# Covering a helical face of translation initiation factor IF-3

Let's begin with the surface itself. The patch our binder covers is built mostly from helices, with a few loops and a bit of strand at its edges. Leucines, phenylalanines and a tyrosine make it greasy, while arginines and acidic residues ring it with charge. It belongs to translation initiation factor IF-3 from a Clostridiales bacterium, a protein that helps bacterial ribosomes start translation in the right place. The binder is a small helical protein of 84 residues.

Everything I describe, structures and binding outcomes alike, is computed; nothing has been measured at the bench.

Target sequence: MEGVSSQTFLFLRRCLKISAKNTQQQLINEQIRVPQVRLIDMDGSQCGIVNTRDALLKAYDKGLDLVLMAGSSAPPVCRIMDFGKYRFEREKKEKEMRKRQVIIELKEIKFSCRIDTHDFNTKIGHAHRFLKEGNKVKVTIVFSGREMNHTNIGYELMNKIASTCDEQATVEKRPSLDGRYMTMILAPMQNKQ

Starting binder: SQLEEDIRIVAGRMQKQLREGGIEEETQEEFFELLRRKGVSDERAREFLRNLLEAAEELRRRGRPSAQEYHKIFMRELEKAMSQ

The two are predicted to dock like this:
Amino acid sequence: MEGVSSQTFLFLRRCLKISAKNTQQQLINEQIRVPQVRLIDMDGSQCGIVNTRDALLKAYDKGLDLVLMAGSSAPPVCRIMDFGKYRFEREKKEKEMRKRQVIIELKEIKFSCRIDTHDFNTKIGHAHRFLKEGNKVKVTIVFSGREMNHTNIGYELMNKIASTCDEQATVEKRPSLDGRYMTMILAPMQNKQ
Amino acid sequence: SQLEEDIRIVAGRMQKQLREGGIEEETQEEFFELLRRKGVSDERAREFLRNLLEAAEELRRRGRPSAQEYHKIFMRELEKAMSQ
Repeated sequence: MEGVSSQTFLFLRRCLKISAKNTQQQLINEQIRVPQVRLIDMDGSQCGIVNTRDALLKAYDKGLDLVLMAGSSAPPVCRIMDFGKYRFEREKKEKEMRKRQVIIELKEIKFSCRIDTHDFNTKIGHAHRFLKEGNKVKVTIVFSGREMNHTNIGYELMNKIASTCDEQATVEKRPSLDGRYMTMILAPMQNKQ
Repeated sequence: SQLEEDIRIVAGRMQKQLREGGIEEETQEEFFELLRRKGVSDERAREFLRNLLEAAEELRRRGRPSAQEYHKIFMRELEKAMSQ
């Protein structure tokens, strides 16, 4: 893949991971070599199944391009459009989506080791929302002086918290006790379920 | 007819190339041959291309032209070249 440069490979991997979509250059006009296509006119009108040459002539008569939209369909689907405009708008949308995904924050949620079921469910709801937004969650359990004799309850609570977020997150940092604080870090899960 | 379809195909290719910055010499020569078969003199074909490129440059100076703006100037200049 990168033959001569690992930098080229890393760049390509990053682009593919952003959208989780294999981005291929679209075939247009005379590059479309199939004998027949299902043609969609510029305004979205269905023109039915036509010979590819006739579709190309129709696009060219309008000063537009014939663009392959769904090559895996039988017959493949093509649309008449201004490809330059389409590509520009698509790249603009993809750039804006990447900007939104670059900002990752670490959100903190504090639990008492004696938390009741209602408060637990409320805070889990906050954790799910933060993870859905693409942020990491720092889970903190705060012990009082007397509670320091029973820190095993904190580990049990951390395990419960991690299990309730199993579909949304992975444990990036395992629970650890530092002073009166037990902390765990959850990172949002990508596109796997 | 076959000649008319060939003109439409090469005209379409020329318009795409024009939108992308400039028309390839091979495409120009192909189009001139087709125009000659339709009875357009070499002088009028060269005038068509000169006027087209000038109009396209003017469009680009005013902003980023749409495909339909290029098409309009293309068809305008082509009609001039093909009429008496």

In the starting model, the binder's helix 1 does much of the work. Its Glu5 and Asp6 form salt bridges with the target's Arg53, Arg8 pairs with Asp61, Arg13 with Glu30, and Arg19 with Asp65. Ile9 sits among these charges, against the target's Leu56 and Leu57. At the other end, the binder's Arg64, Ala67 and His71 reach the target's Phe88, Asp82 and the stretch around Asp61 to Gly63. Each mutant is compared with the parent, meaning the best design so far.

## The loop leading into helix 4

Our first mutant carries serine 66 to alanine. Once this substitution is made, the interaction with the target is predicted to be strengthened. Residue 66 only grazes the target's Asp82, both before and after. What changes is nearby: the binder's Gln68 now hydrogen-bonds to the backbone of Lys62 and rests on Leu64, while Arg19 gives up a hydrogen bond to the backbone of Gly63. The gain may come through Gln68, since alanine itself adds little contact. This mutant becomes the parent.

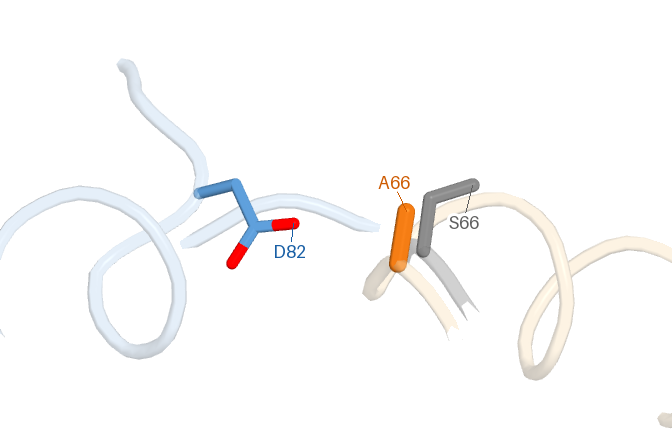
Close-up of serine 66 to alanine, with the old side chain in gray, the new one in orange and the target's Asp82 in blue. The close-ups each come from a single predicted structure, whose polar contacts are dashed; the discussion ignores those that don't recur across predictions.

## Along helix 1

Next, glutamine 2 to glutamate, near the start of helix 1. This variant is predicted to bind the target about as tightly as the parent. Gln2 has only a glancing contact with the target's Arg53, and Glu2 has no lasting one. A negative charge near an arginine sounds promising, but here the model shows no salt bridge. Lys16 also moves from Asp65 to Ile28, with no visible benefit. The parent stays.

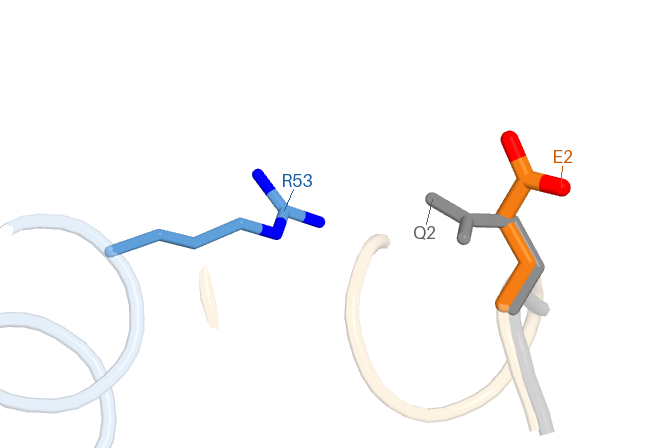
Close-up of glutamine 2 to glutamate, with the target's Arg53.

Now isoleucine 9 to methionine, in the greasy middle of the helix. Binding is what we examine here, and the predicted result is parity with the parent. Ile9 lies against the target's Leu56, Leu57 and Tyr60. Met9 keeps all three and adds contact with Arg53. Both side chains are hydrophobic, which probably explains why the swap is tolerated. The parent is unchanged.

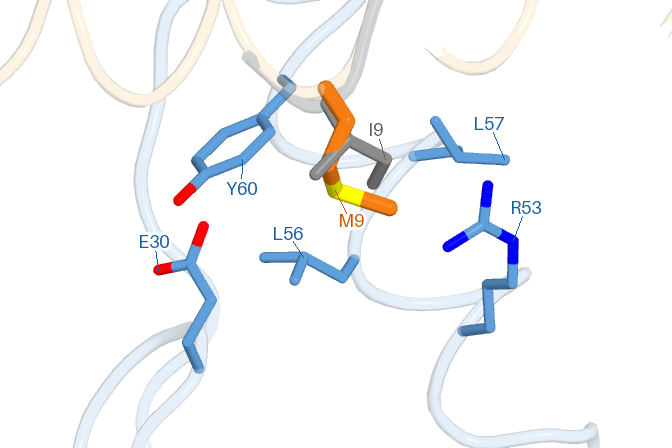
Close-up of isoleucine 9 to methionine, with the target's Glu30, Arg53, Leu56, Leu57 and Tyr60.

The next mutant has three substitutions in helix 1: aspartate 6 to glutamate, arginine 8 to glutamine and arginine 13 to methionine. Once they are made, the interaction with the target is predicted to be severely undermined. Asp6 loses its salt bridge with Arg53, and glutamate, despite having the same charge, finds no steady partner. Gln8 still touches Leu57 and hydrogen-bonds to its backbone, but the salt bridge with Asp61 is gone. Met13 merely lies against Glu30, where an arginine had paired with it. The binder also shifts, and Ile9 leaves Leu56. Losing three charge pairs at once plausibly accounts for the drop, though we can't say which substitution matters most. We keep the parent.

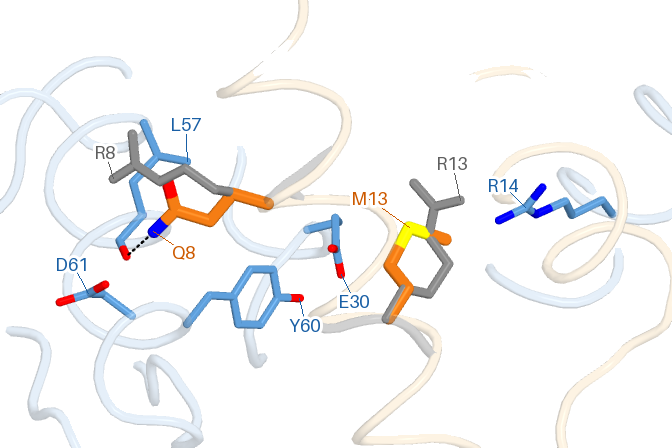
Close-up of arginine 8 to glutamine and arginine 13 to methionine, with the old binder laid onto the new pose and the target's Arg14, Glu30, Leu57, Tyr60 and Asp61.

## Helix 3, and helix 1 again

On helix 3 we try glutamate 47 to arginine. This variant is predicted to bind the target about as tightly as the parent. It reverses a charge, yet neither side chain has a steady contact with the target, so there is little for the reversal to disturb. The parent carries on.

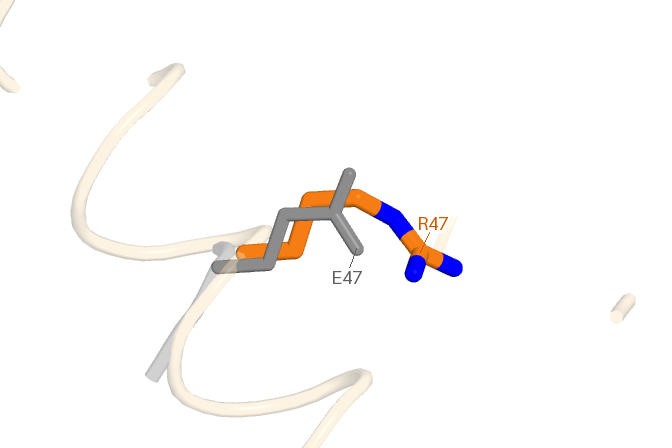
Close-up of glutamate 47 to arginine, where no target residue is close enough to be drawn.

Back on helix 1, isoleucine 7 to leucine. Binding is again the question, and the prediction is parity with the parent. Residue 7 doesn't steadily touch the target in either form, and one hydrophobic side chain replaces another of similar size. Lys16 again trades Asp65 for Ile28, without an evident effect. The parent remains.

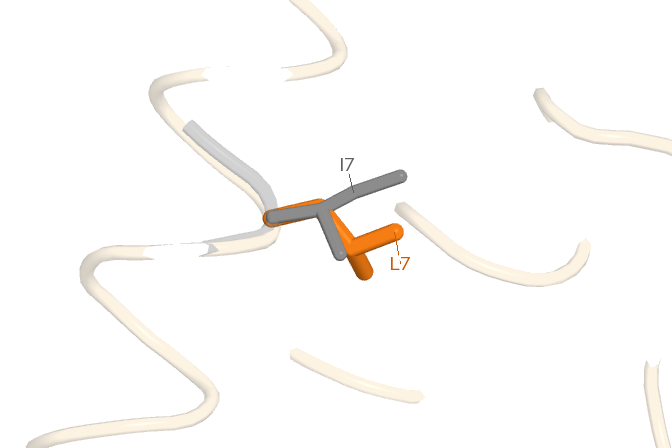
Close-up of isoleucine 7 to leucine, where no target residue is close enough to be drawn.

Further along the same helix comes arginine 19 to glutamine. Once this substitution is made, the interaction with the target is predicted to be preserved as in the parent. That deserves a pause, because Arg19 has a salt bridge with the target's Asp65 and uncharged Gln19 has no steady contact at all. In the same model, though, the binder's Lys16 comes to rest on Tyr60 and hydrogen-bonds to the backbones of Gly63 and Leu64. Those new contacts may make up for the lost charge pair. The parent is kept.

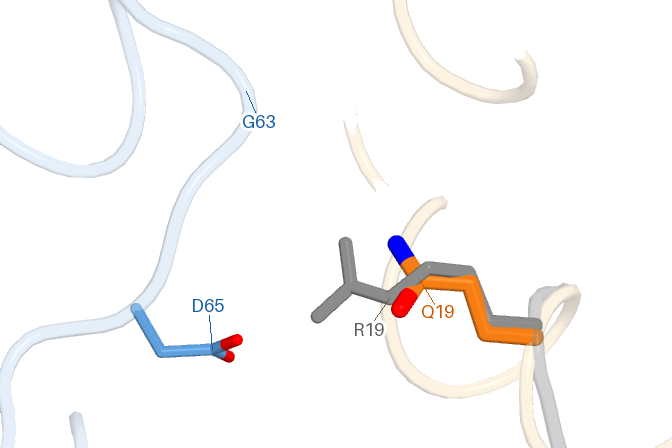
Close-up of arginine 19 to glutamine, with the target's Gly63 and Asp65.

## Helix 4 and the loop before it

Here are three substitutions together: arginine 64 to leucine, glutamine 68 to arginine and histidine 71 to tyrosine. This variant is predicted to bind the target far less tightly than the parent. In the parent, Arg64 lies on the target's Phe88, Gln68 hydrogen-bonds to the backbone of Lys62 and touches Leu64, and His71 hydrogen-bonds to the backbone of Asp61 while resting on Lys62 and Gly63. For the mutant, the model can't place the binder reliably, so we have no new contacts to read and no way to divide the blame. The parent stands.

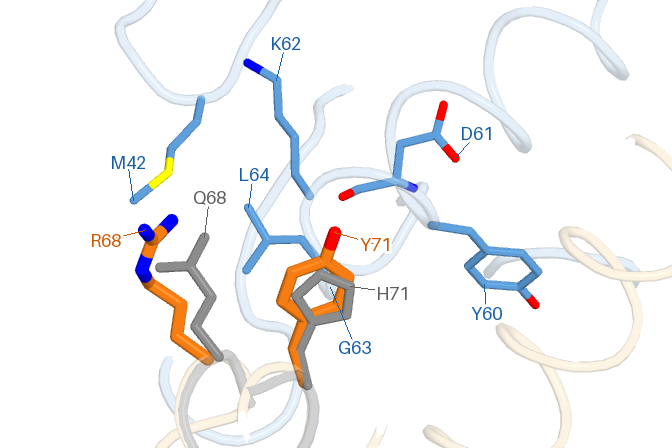
Close-up of glutamine 68 to arginine and histidine 71 to tyrosine, with the variant laid onto the earlier design's pose and the target's Met42, Tyr60, Asp61, Lys62, Gly63 and Leu64.

One position in helix 4 is then tested alone: alanine 67 to asparagine. Binding to the target is examined, and the predicted result is a large loss relative to the parent. Ala67 lies against the target's Asp82 and hydrogen-bonds to it through its own backbone. Asn67 gains hydrogen bonds to both Asp65 and Asp82, so on paper it looks richer. But Gln68 loses its bond to the backbone of Lys62, and Lys16 leaves Asp65. The larger, polar side chain may disturb a close fit that alanine allows. We return to the parent.

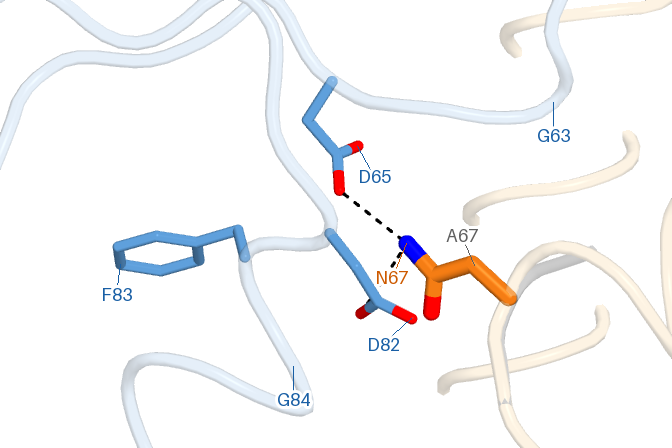
Close-up of alanine 67 to asparagine, with the old binder laid onto the new pose and the target's Gly63, Asp65, Asp82, Phe83 and Gly84.

## Helix 1 meets helix 2

This mutant combines lysine 16 to phenylalanine, glutamine 28 to leucine, and alanine 66 back to serine. Once these are made, the interaction with the target is predicted to be strengthened. Lys16 had been lying against the target's Asp65; Phe16 instead packs against Ile28, a natural partner for an aromatic ring. Leu28, on helix 2, just grazes Phe9 and Leu12, where glutamine had no steady contact. Ser66 touches Asp82 as lightly as alanine did. The binder shifts, and its Glu20 forms a salt bridge with Arg87. Added hydrophobic contact is a reasonable explanation, but the three substitutions can't be separated. This mutant is the new parent.

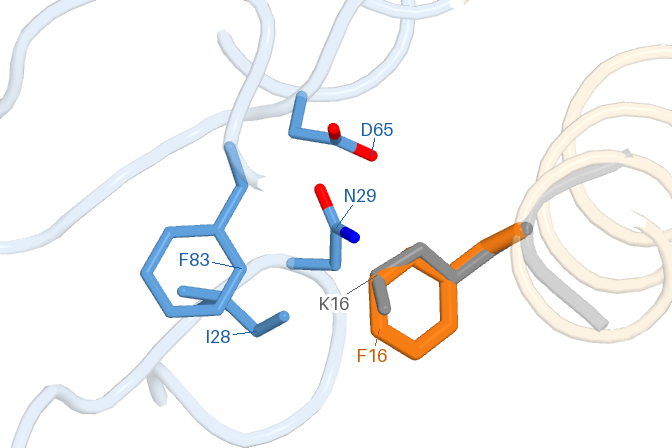
Close-up of lysine 16 to phenylalanine, with the old binder laid onto the new pose and the target's Ile28, Asn29, Asp65 and Phe83.

Staying on helix 2, we make phenylalanine 32 to valine. This variant is predicted to bind the target about as tightly as the parent. Neither the ring nor the smaller valine has a steady contact with the target, so trimming the side chain costs little there. The parent is unchanged.

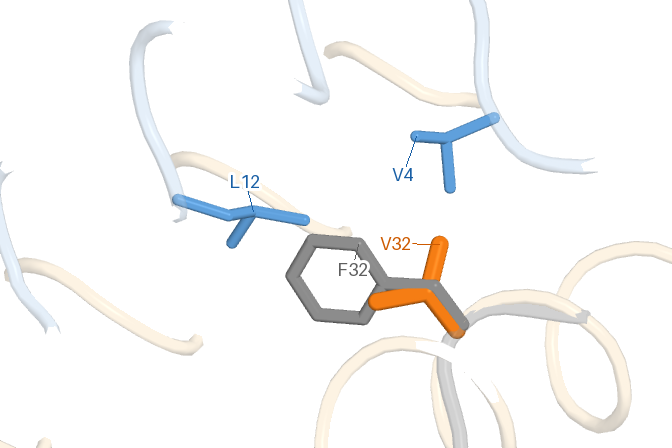
Close-up of phenylalanine 32 to valine, with the old binder laid onto the new pose and the target's Val4 and Leu12.

The same position gets a harsher test with phenylalanine 32 to arginine. We look at binding once more, and parity with the parent is the prediction. Even a long, charged side chain makes no steady contact with the target. Residue 32 appears to sit outside the working interface. The parent continues.

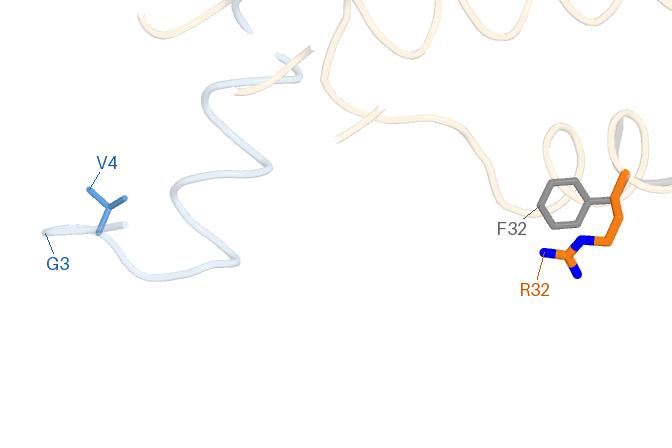
Close-up of phenylalanine 32 to arginine, with the target's Gly3 and Val4.

## Both ends of helix 1

We revisit residue 2, now with glutamine 2 to phenylalanine. Once this substitution is made, the interaction with the target is predicted to be preserved as in the parent. Gln2 grazes Arg53 and Phe2 has no steady contact. An acid and an aromatic ring have now both left the prediction level, which suggests this position contributes little. The parent stays.

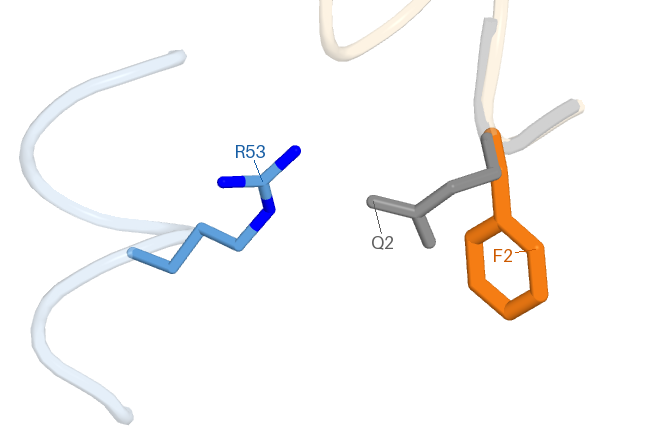
Close-up of glutamine 2 to phenylalanine, with the target's Arg53.

Another triple follows: arginine 8 to lysine, arginine 19 to leucine and serine 66 to tryptophan. This variant is predicted to bind the target far less tightly than the parent. The parent's Arg8 pairs with Asp61 and lies on Leu57, Arg19 pairs with Asp65, and Ser66 grazes Asp82. The mutant has no dependable modelled placement, so its contacts can't explain the loss. Lysine keeps the charge at 8, leucine removes it at 19, and tryptophan is far bulkier than serine, but nothing here tells us which one does the damage. The parent is retained.

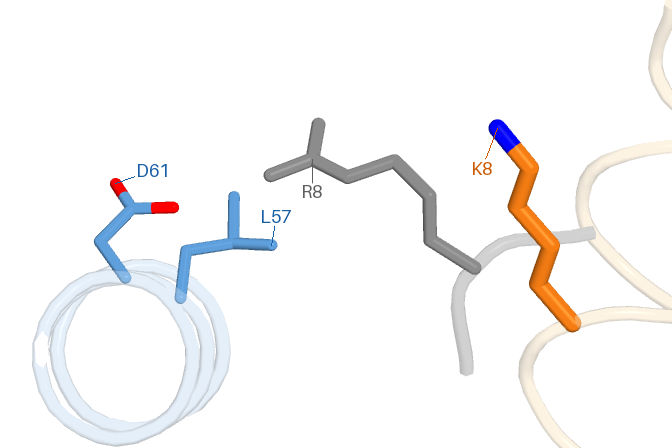
Close-up of arginine 8 to lysine, with the target's Leu57 and Asp61.

Near the start of the helix, we try glutamate 5 to serine. Binding is examined, and the predicted result is parity with the parent. Glu5 has a salt bridge with the target's Arg53 and touches Leu57; Ser5 keeps only a hydrogen bond to Arg53. Asp6 also pairs with that arginine in the parent, which may be why losing one of the two charges is affordable. The parent holds.

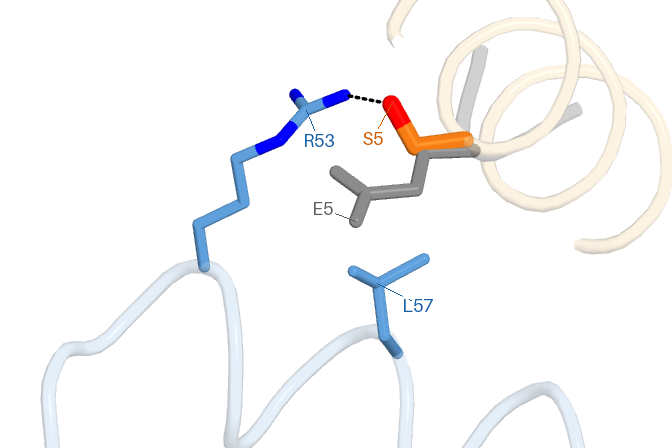
Close-up of glutamate 5 to serine, with the target's Arg53 and Leu57.

## The first turn and helix 4

Here we have glycine 22 to leucine and isoleucine 23 to methionine in the loop after helix 1, plus alanine 67 to valine in helix 4. Once these are made, the interaction with the target is predicted to be severely undermined. Leu22 grazes Leu16, and Met23 keeps Ile23's contact with Leu12 while adding Leu16. Val67 still touches Asp82 but loses the backbone hydrogen bond. The binder shifts: Arg64 leaves Phe88, and Gln68 loses both Lys62 and Leu64. New contacts appear elsewhere, including Arg19 with the backbone of Gly63, yet they don't compensate. The disruption around helix 4 is the likeliest reading, though the triple doesn't isolate residue 67. The parent remains in place.

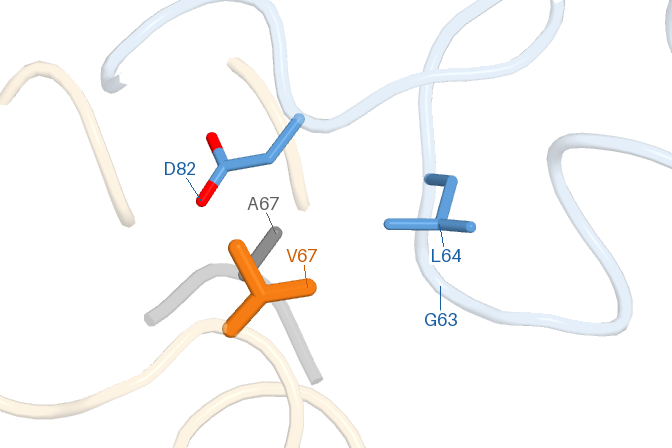
Close-up of alanine 67 to valine, with the target's Gly63, Leu64 and Asp82.

## The assembled interface

The overall best is therefore the parent carrying phenylalanine 16, leucine 28 and the original serine 66. It differs from the starting binder at just two positions, 16 and 28, and is predicted to bind far better.

Final binder: SQLEEDIRIVAGRMQFQLREGGIEEETLEEFFELLRRKGVSDERAREFLRNLLEAAEELRRRGRPSAQEYHKIFMRELEKAMSQ

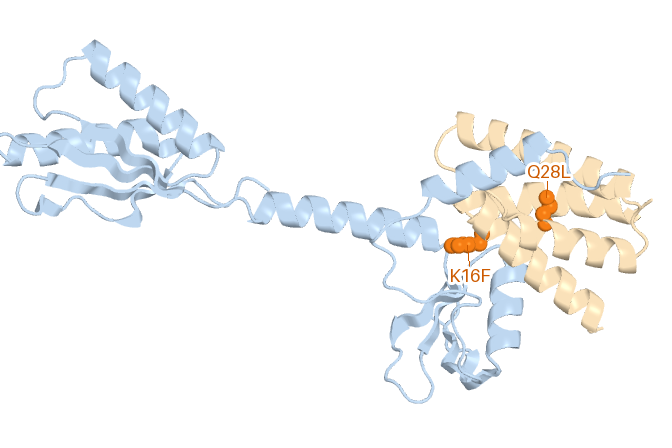
The whole final complex, with the target in pale blue, the binder in pale orange and the side chains that differ from the start shown as orange spheres.

## What this target wants from a binder

The predictions favor a first helix that matches the target's charges around a greasy center. An acid at 6 faces Arg53, and arginines at 8 and 13 face Asp61 and Glu30. Disrupting these coincides with large predicted losses, though only in combinations, so each one's share is uncertain. Glu5 can become serine without a predicted cost. Position 9 wants a hydrophobic side chain, and isoleucine and methionine serve equally.

Position 16 seems to suit an aromatic that can meet Ile28, and 28 a leucine near Phe9 and Leu12, but that evidence comes from one combined mutant. Arg19 could be replaced by glutamine while Lys16 was there to help; with phenylalanine at 16, that tolerance is untested.

At helix 4, the clearest warning is at 67: keep alanine. Asparagine alone brings a large predicted loss, even with extra hydrogen bonds, and valine appears in another poor combination. At 66, small residues work, with alanine or serine each found in a successful parent, while tryptophan is known only from a failed triple. Keeping Arg64, Gln68 and His71 together is prudent, since changing all three is predicted to be costly.

Positions 2, 7, 32 and 47 tolerate the changes tried, so they offer little leverage. The broader lesson is to protect the fit first: a new hydrogen bond is no bargain if it unsettles the contacts around it.